Mutating a nanobody against a Fibrobacter cysteine-rich secretory protein family protein

Target sequence: MEPLTLAPEEKQTCTDKQAGDDLAENKAHGHFGACGEGAQNSGPNFNTSWRKTAIEVSDAYLKMMWEDEKALVTSGERDPNKDEDYSYIGHYLNMKGNYKTVACGITLSEDGKKGWFNVNFFRK

Starting nanobody, numbered sequentially along the chain: EVQLVESGGGLVQAGESLRLSCAASGSTGYLYFMGWYRQPPGKQREGVAAILGRDTTDYAESVKGRFAISKANAKNTVYLQMNSLRPEDTAVYYCKVQNDYDEYWGQGTQVTVSS

In silico complex, binder last:
């Protein structure tokens, strides 16, 4: 399978703005579709007091979304073919899906104490 | 609807330990984030410790080495073991849990550490 590559700069900029809009409304997936994405993973309201850089934030979320959720499938605890298990492994399924490009967006609150992380997946 | 039941707070002397618990029940979905925050008297709420996903833990610098977060996935329950307590740890402690769409906060439990 082809690996995900970075989406164009326009999509990156849109994803950053979308994270800001979601943060302002405190609503995960609140602007889904705004950048033309086919799927979205989100890390809402992350806390900066734990000294996370943008890289540390993205790495932690991507581990949870991919490695931890994949483990639920490979152990047999969750079944990717059962609709009721989607809430447990949906981040992993989005990352495993037939998307070609990805954009990550991060926005901090005005006081810098929390933020919002979005990962948008695109078919083109 | 998600309900949170917090327990374990109280009054202790400096150097002692407490263990906080927060159990989530109801239509929770996957609670991939579970954490503890505190609001000291007259100050803003601040993060204390959290677990993201299976085993990624985060701690505020002021509690590293003294506090330990853990969870029991089968019970949707998160714990905070607080050792070597200091007067500055005095605060109302809140649990927060998150699924993919919503976050939920406990009502808070008072922890008071006397010298």
């Amino acid at each position: 399978m082809e690996p995900l590559t970075l989406a164009p700069e326009e999509k990156q900029t849109c994803t950053d703005k979308q994270a800001g809009d979601d943060l302002a409304e405190n609503k995960a997936h609140g602007h889904f579709g705004a950048c033309g994405e086919g799927a979205q993973n989100s890390g809402p309201n992350f806390n900066t007091s734990w000294r996370k850089t943008a890289i540390e934030v993205s790495d932690a979320y991507l581990k949870m979304m991919w490695e931890d959720e994949k483990a639920l499938v490979t152990s047999g605890e969750r079944d990717p073919n059962k609709d009721e298990d989607y809430s447990y492994i949906g981040h992993y399924l989005n990352m495993k899906g037939n998307y070609k490009t990805v954009a990550c967006g991060i926005t901090l609150s005005e006081d810098g104490k929390k933020g919002w992380f979005n990962v948008n997946f695109f078919r083109k | 609807e998600v309900q949170l039941v917090e327990s374990g707070g109280g009054l202790v002397q400096a150097g002692e330990s407490l263990r906080l618990s927060c159990a989530a029940s109801g239509s929770t979905g996957y609670l991939y984030f579970m954490g503890w925050y505190r609001q000291p008297p007259g100050k803003q709420r601040e993060g204390v410790a959290a677990i993201l996903g299976r085993d990624t833990t985060d701690y505020a610098e002021s509690v590293k080495g003294r506090f330990a977060i853990s969870k029991a996935n089968a019970k949707n329950t998160v714990y905070l073991q607080m050792n070597s307590l200091r007067p500055e740890d005095t605060a109302v402690y809140y649990c927060k849990v998150q699924n993919d769409y919503d976050e939920y906060w406990g009502q808070g439990t008072q922890v008071t550490v006397s010298s």

All structures and effects described here are computed predictions, not measurements, and real binding may differ.

What happens to binding if we change the nanobody's D to Q at position 58 and Y to L at position 101?

Prediction: It gets much weaker, so the starting design remains the parent. Q58 in CDR2 still rests against the target's W50, but in CDR3 the smaller L101 only grazes the target's H29, where the tyrosine packed. The salt bridge from binder D55 to target K63 also disappears. Either mutation could be responsible.

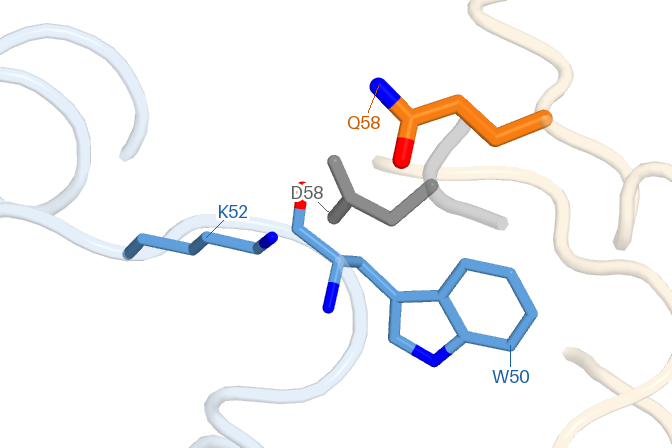
D to Q at position 58 near target W50 and K52, with the old side chain gray, the new one orange and target residues blue. Each close-up shows one of several predicted models, with close polar atoms joined by dashes; the description keeps to bonds found in a majority of the models.

What do Y to I at position 30, A to M at 50 and Y to S at 59 do to the interaction?

Prediction: They loosen it greatly. In CDR1, Y30 lay against target E69, S87 and Y88, whereas I30 meets M64 and E69. Binder positions 50 and 59 keep much the same contact with target W50. Losing the ring's hold on S87 and Y88 may contribute.

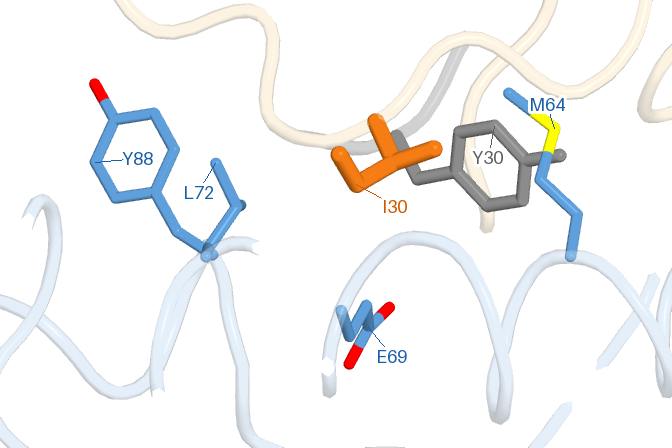
Y to I at position 30 with target M64, E69, L72 and Y88, the old binder overlaid on the new pose.

Is the mutant with Y to R at position 30, L to A at 52 and D to Y at 58 expected to strengthen or weaken binding?

Prediction: To weaken it sharply, with no reliable placement on the target. In the parent, CDR2's L52 sits against target A60, Y61 and M64, a hydrophobic patch that alanine would cover poorly. The Y30 ring and the D58 contact with target W50 change too, so the cause is uncertain.

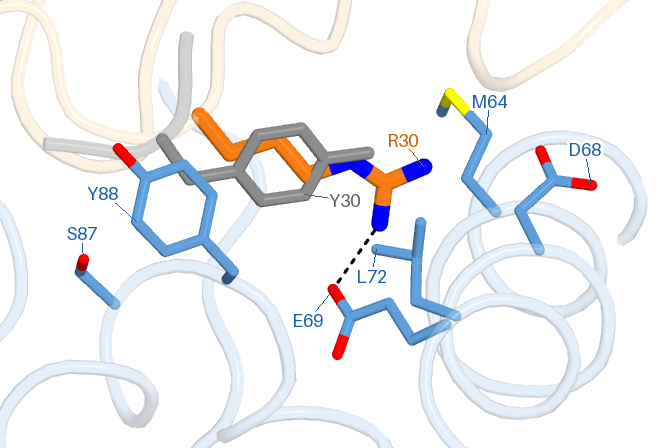
Y to R at position 30 with target M64, D68, E69, L72, S87 and Y88.

Is the mutant with F to M at position 33, D to Y at 100 and E to S at 103 worse at binding than the parent?

Prediction: No, it is better, and becomes the parent. In CDR3, D100 hydrogen-bonded to target H29 and H91. Y100 instead packs against Y86, G90 and H91 and hydrogen-bonds to Y86, N94 and the Q40 backbone. This may outweigh losing the F33 contact with target W50 and the E103 hydrogen bond to target N45.

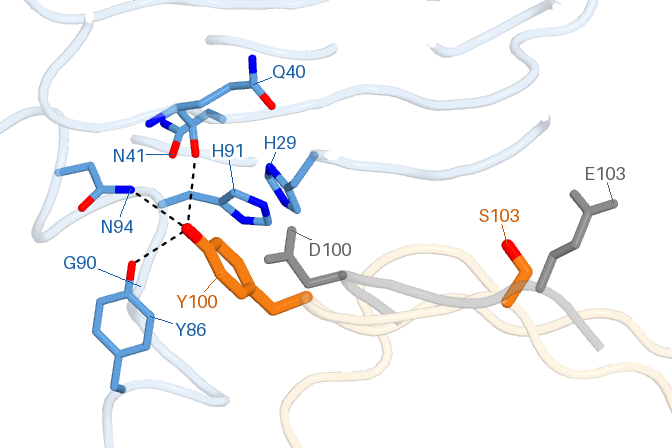
D to Y at position 100 and E to S at 103 with target H29, Q40, Y86, G90, H91 and N94.

Does a mutant with T to S at position 28, M to D at 33, Y to D at 100 and Y to Q at 101 gain or lose affinity?

Prediction: It gains affinity, and all four mutations are carried forward. In CDR1, T28 only brushed target Y88, while S28 makes a backbone hydrogen bond to S87. D100 recovers its bonds to target H29 and H91, so tyrosine is evidently not required there. D33 just reaches target Y61, and position 101 gives up its packing on target S87. No single mutation can take the credit.

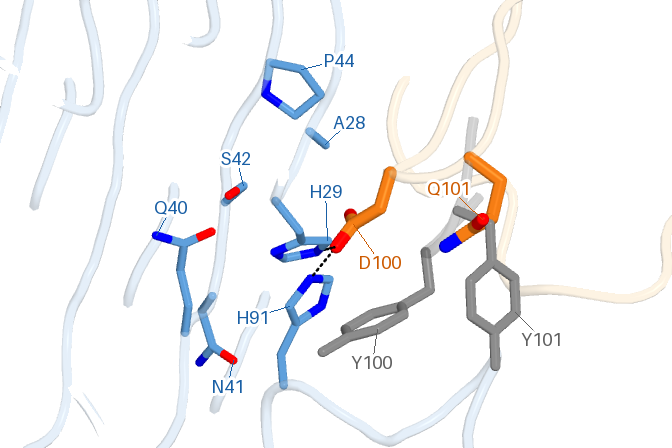
Y to D at position 100 and Y to Q at 101 with target A28, H29, P44 and H91.

Would a mutant with S to D at position 28 and G to F at 29 be preferred over the parent?

Prediction: No, the parent binds far better. F29 leans on target S87, which glycine hardly touched, but position 28 loses its backbone bond to that residue and Y30 leaves target E69 and L72. The added bulk may unsettle CDR1.

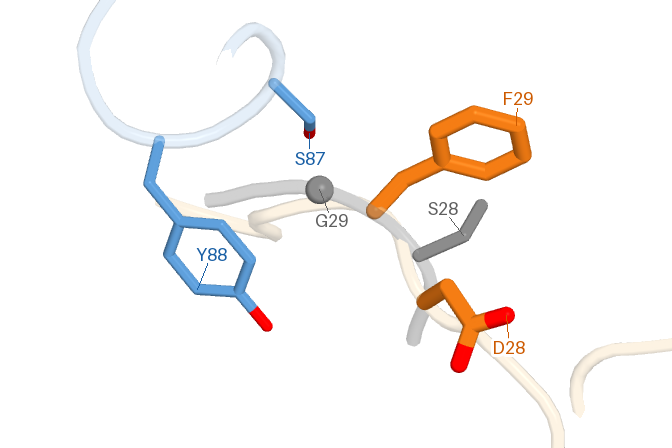
G to F at position 29 and S to D at 28 with target S87 and Y88.

What happens to binding if we go with Y to E at position 59 and S to E at 103?

Prediction: It improves, and this mutant is the new parent. Unlike the short serine, E103 reaches target N45 with a hydrogen bond. Binder Q98 also bonds to N45 and packs against target P44, although binder R54 loses a salt bridge to target D68. Position 59 only skims target W50 either way, so the contacts favor E103 as the explanation without isolating it.

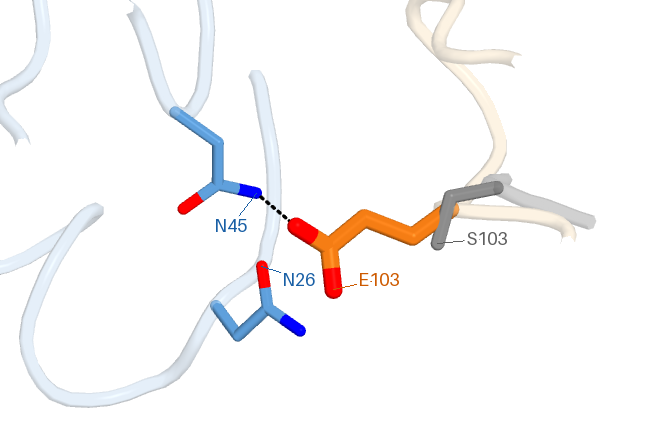
S to E at position 103 with target N26 and N45.

What do S to A at position 28 and G to L at 29 do to the interaction?

Prediction: They loosen it greatly. A28 and L29 merely graze target Y88. The backbone hydrogen bonds from binder positions 27 and 28 to target Y88 and S87 vanish, and Y30 leaves target M64 and L72. Side chains do not make those bonds, so a change in loop shape is a plausible cause.

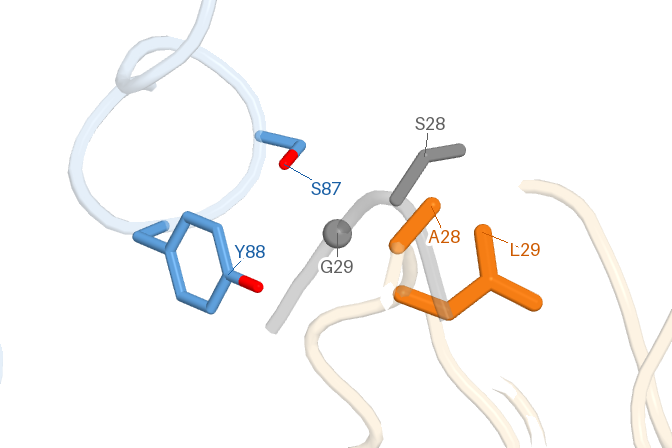
S to A at position 28 and G to L at 29 with target S87 and Y88.

Is the mutant with S to I at position 27, S to V at 28, G to P at 29 and G to R at 53 expected to strengthen or weaken binding?

Prediction: To weaken it severely, leaving no trustworthy pose. Branched residues and proline could restrict the backbone that meets target S87 and Y88. In CDR2, arginine may be too large for the place G53 occupies beside target M64 and D68.

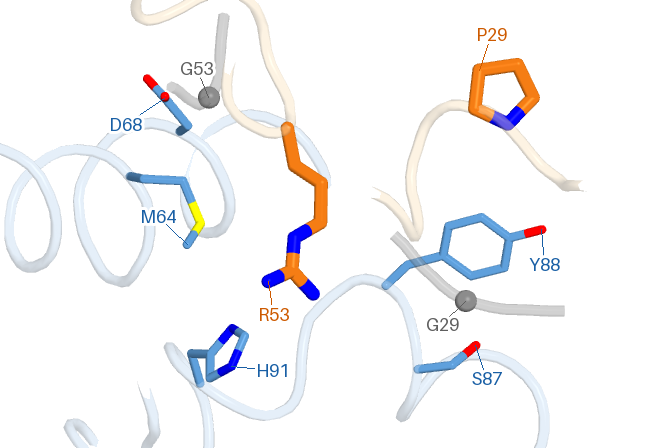
G to R at position 53 and G to P at 29 with target M64, D68, S87, Y88 and H91.

Is the mutant with G to K at position 29, L to M at 52 and G to R at 53 worse at binding than the parent?

Prediction: Yes, much worse, and its position on the target is uncertain. Methionine keeps the hydrophobic character of L52, which lay against target R51, A60, Y61 and M64. Putting long, charged side chains in place of both glycines seems more disruptive, though the contacts cannot confirm this.

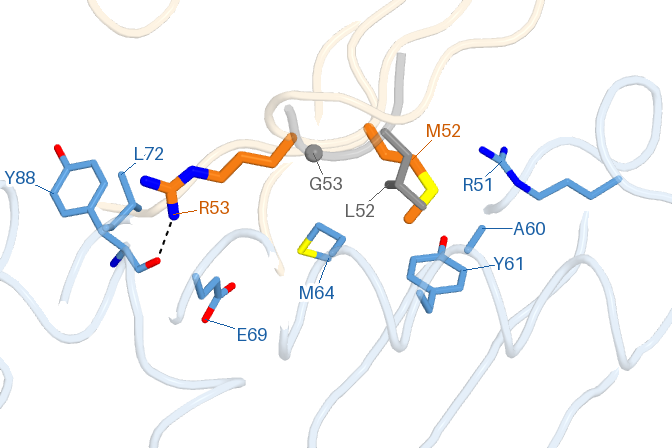
L to M at position 52 and G to R at 53 with target R51, A60, Y61 and M64.

Does a mutant with G to R at position 29, Y to W at 32, L to V at 52 and D to H at 55 gain or lose affinity?

Prediction: It loses a great deal. W32 in CDR1 adds target P44 and Y61 to the tyrosine's contacts with M64 and H91, and R29 packs against target S87. However, the shorter V52 retains only target M64, H55 loses the salt bridge to target K63, and binder S27 and S28 lose their backbone bonds. The extra packing apparently cannot compensate.

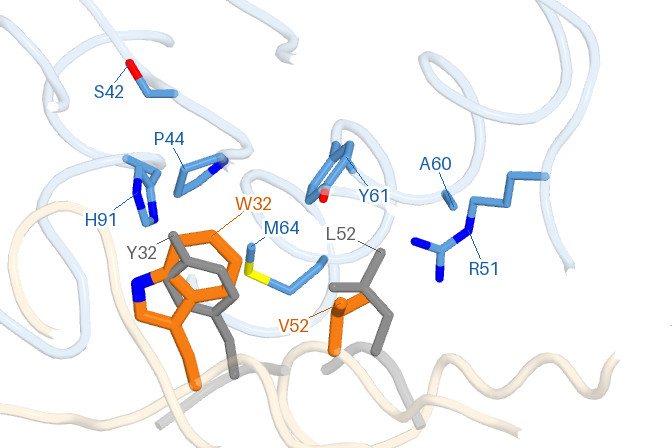
Y to W at position 32 and L to V at 52 with target P44, R51, A60, Y61, M64 and H91.

Would a mutant with G to A at position 29, Y to D at 30 and D to P at 55 be preferred over the parent?

Prediction: No, the parent binds far better, and the mutant finds no dependable pose. The parent's Y30 covers target M64, E69, L72 and Y88. Aspartate there would bring negative charge near E69, while proline at 55 cannot form the salt bridge to target K63.

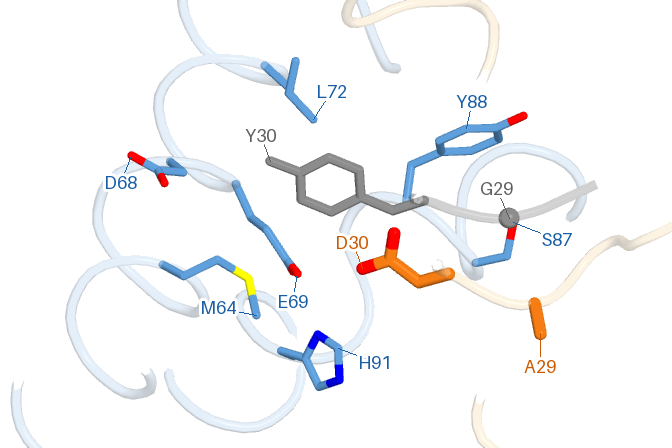
Y to D at position 30 and G to A at 29 with target M64, D68, E69, L72, S87 and Y88.

What happens to binding if we go with G to S at position 29, Y to S at 30, D to N at 55 and K to Y at 96?

Prediction: It gets much weaker, again without a credible pose. Serine cannot span the surface Y30 covered, and N55 lacks the charge that paired with target K63. K96 in CDR3 hardly touched target N45. With G29 replaced as well, the effects cannot be separated.

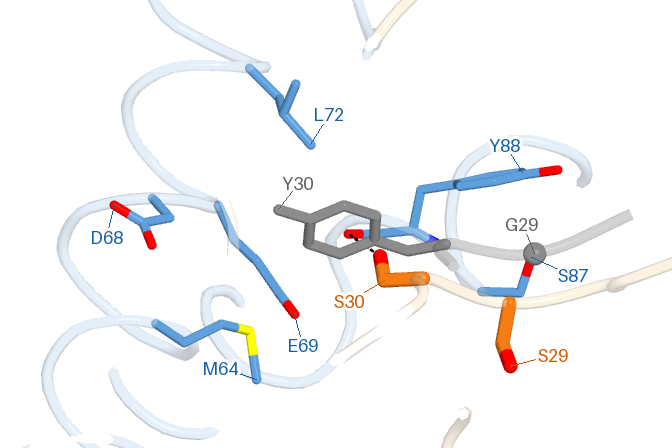
Y to S at position 30 and G to S at 29 with target M64, E69, L72, S87 and Y88.

What do S to D at position 28 and G to L at 29 do to the interaction?

Prediction: They loosen it greatly. The backbone bond at position 28 switches from target S87 to Y88, binder S27 loses its own bond to Y88, and Y30 leaves target M64 and L72. L29 adds little contact. A similar loss with alanine at 28 casts suspicion on the shared leucine.

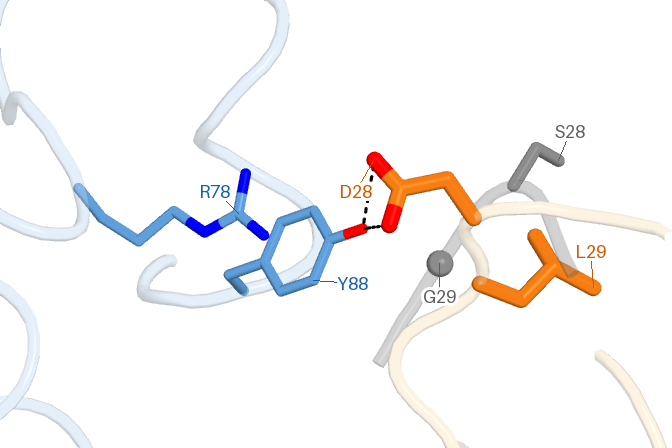
S to D at position 28 and G to L at 29 with target R78 and Y88, the old binder overlaid on the new pose.

Is the mutant with L to F at position 52 and G to D at 53 expected to strengthen or weaken binding?

Prediction: To weaken it substantially. F52 meets the same target residues as leucine. D53 gains a salt bridge to target K63 and packs against M64, but lies near the like-charged D68. Binder S27 and S28 lose their backbone bonds, suggesting that bulk in CDR2 can displace CDR1.

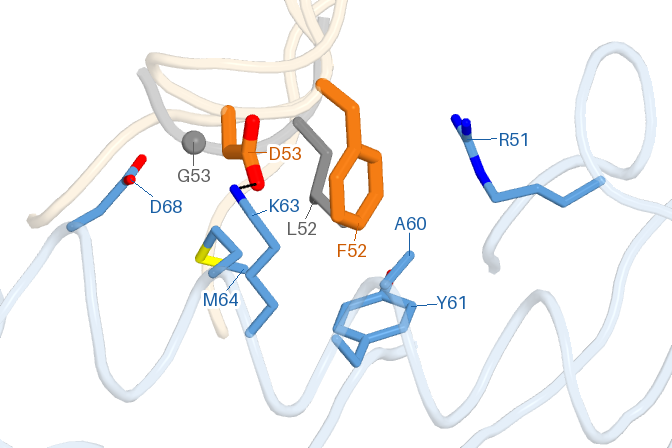
L to F at position 52 and G to D at 53 with target R51, A60, Y61, K63, M64 and D68.

Is the mutant with Y to N at position 30, Y to D at 32 and D to N at 100 worse at binding than the parent?

Prediction: No, it is about equivalent, and the parent stays. N30 keeps the backbone bond to target S87 and the packing on Y88, and hydrogen-bonds to E69 and the Y88 backbone. D32 still meets target M64 but leaves H91 and sits near the acidic E69. N100 holds target H29 but not H91, while binder D102 gains a salt bridge to target K27. New polar contacts may offset the lost rings.

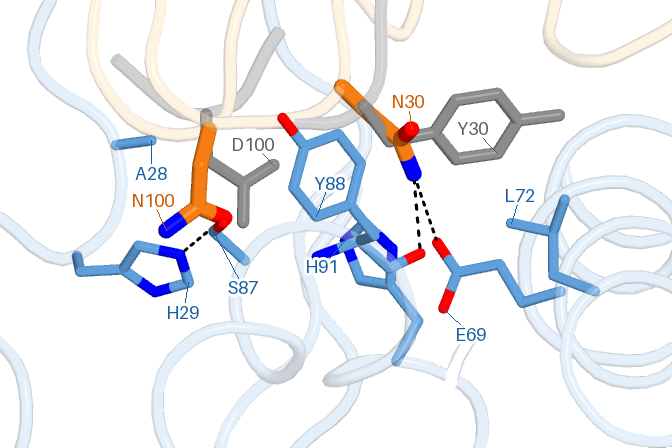
Y to N at position 30 and D to N at 100 with target H29, E69, S87, Y88 and H91.

Does a mutant with S to D at position 28, D to N at 33 and E to Y at 59 gain or lose affinity?

Prediction: It loses affinity. D28 keeps the backbone bond to target S87, and positions 33 and 59 still only brush target Y61 and W50, so these contacts do not explain the loss. Elsewhere, binder Y30 leaves target M64 and binder Q44 loses its bond to target K113. The drop is smaller than when D28 came with a replacement for G29, again implicating position 29.

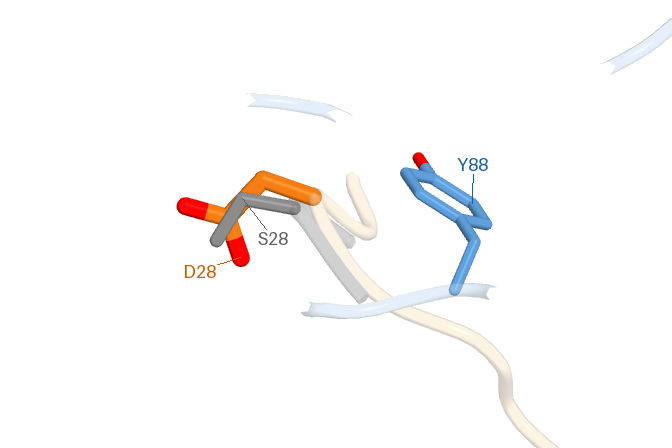
S to D at position 28 with target Y88.

Would a mutant with G to Y at position 29, Y to L at 30 and D to T at 33 be preferred over the parent?

Prediction: No, the parent binds far better. Y29 packs against target S87, and L30 keeps its backbone bond to S87 and its contact with Y88. But leucine misses target M64, E69 and L72, T33 drifts from target Y61, and binder S27 loses its backbone bond. Reduced coverage and an altered loop may both matter.

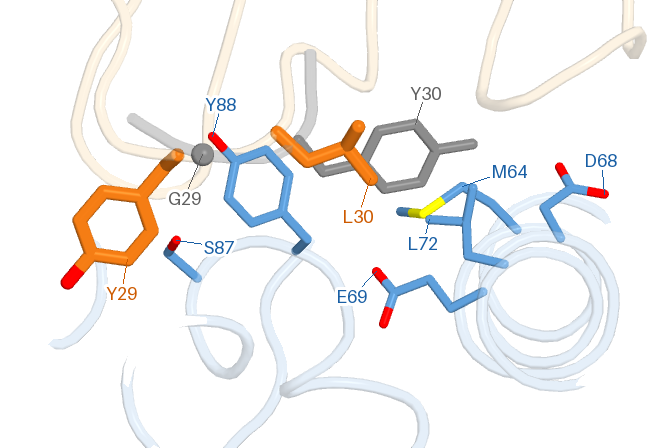
Y to L at position 30 and G to Y at 29 with target M64, E69, L72, S87 and Y88.

The best design is therefore the parent that gained E59 and E103. It is predicted to bind far better than the start, with a confidently modelled interface. Its net mutations are T to S at position 28, F to D at 33, Y to E at 59 and Y to Q at 101.

Final nanobody: EVQLVESGGGLVQAGESLRLSCAASGSSGYLYDMGWYRQPPGKQREGVAAILGRDTTDEAESVKGRFAISKANAKNTVYLQMNSLRPEDTAVYYCKVQNDQDEYWGQGTQVTVSS

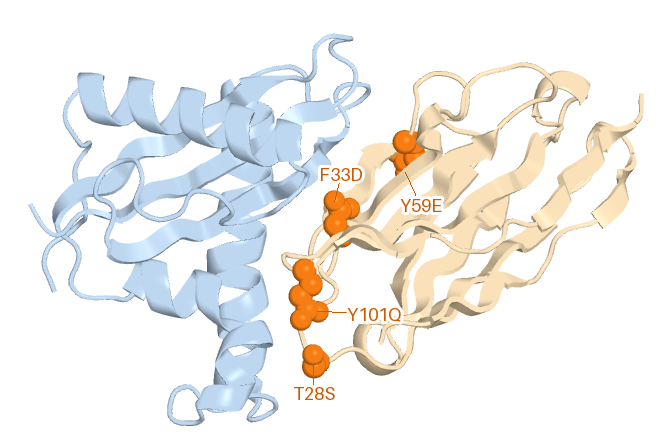
The whole final complex, with the target pale blue, the binder pale orange and side chains that differ from the start as orange spheres.

The predictions favor a CDR1 whose backbone meets target S87 and Y88, with serines at 27 and 28 and glycine at 29. They favor Y30 across target M64, E69, L72 and Y88, and Y32 against M64 and H91, although a polar alternative with N30, D32 and N100 holds level. In CDR2 they favor a medium-sized hydrophobic L52 on target A60, Y61 and M64, glycine at 53, and acidic D55 and D58 facing target K63 and R51. In CDR3, hydrogen-bonding side chains suit the target: D100 for H29 and H91, and Q98 and E103 for N45.

The predictions argue against replacing G29, G53, L52 or D55, since every mutant that does so fares far worse, though none tests these changes alone. Above all, they disfavor added bulk or contact that comes at the cost of CDR1's backbone hydrogen bonds.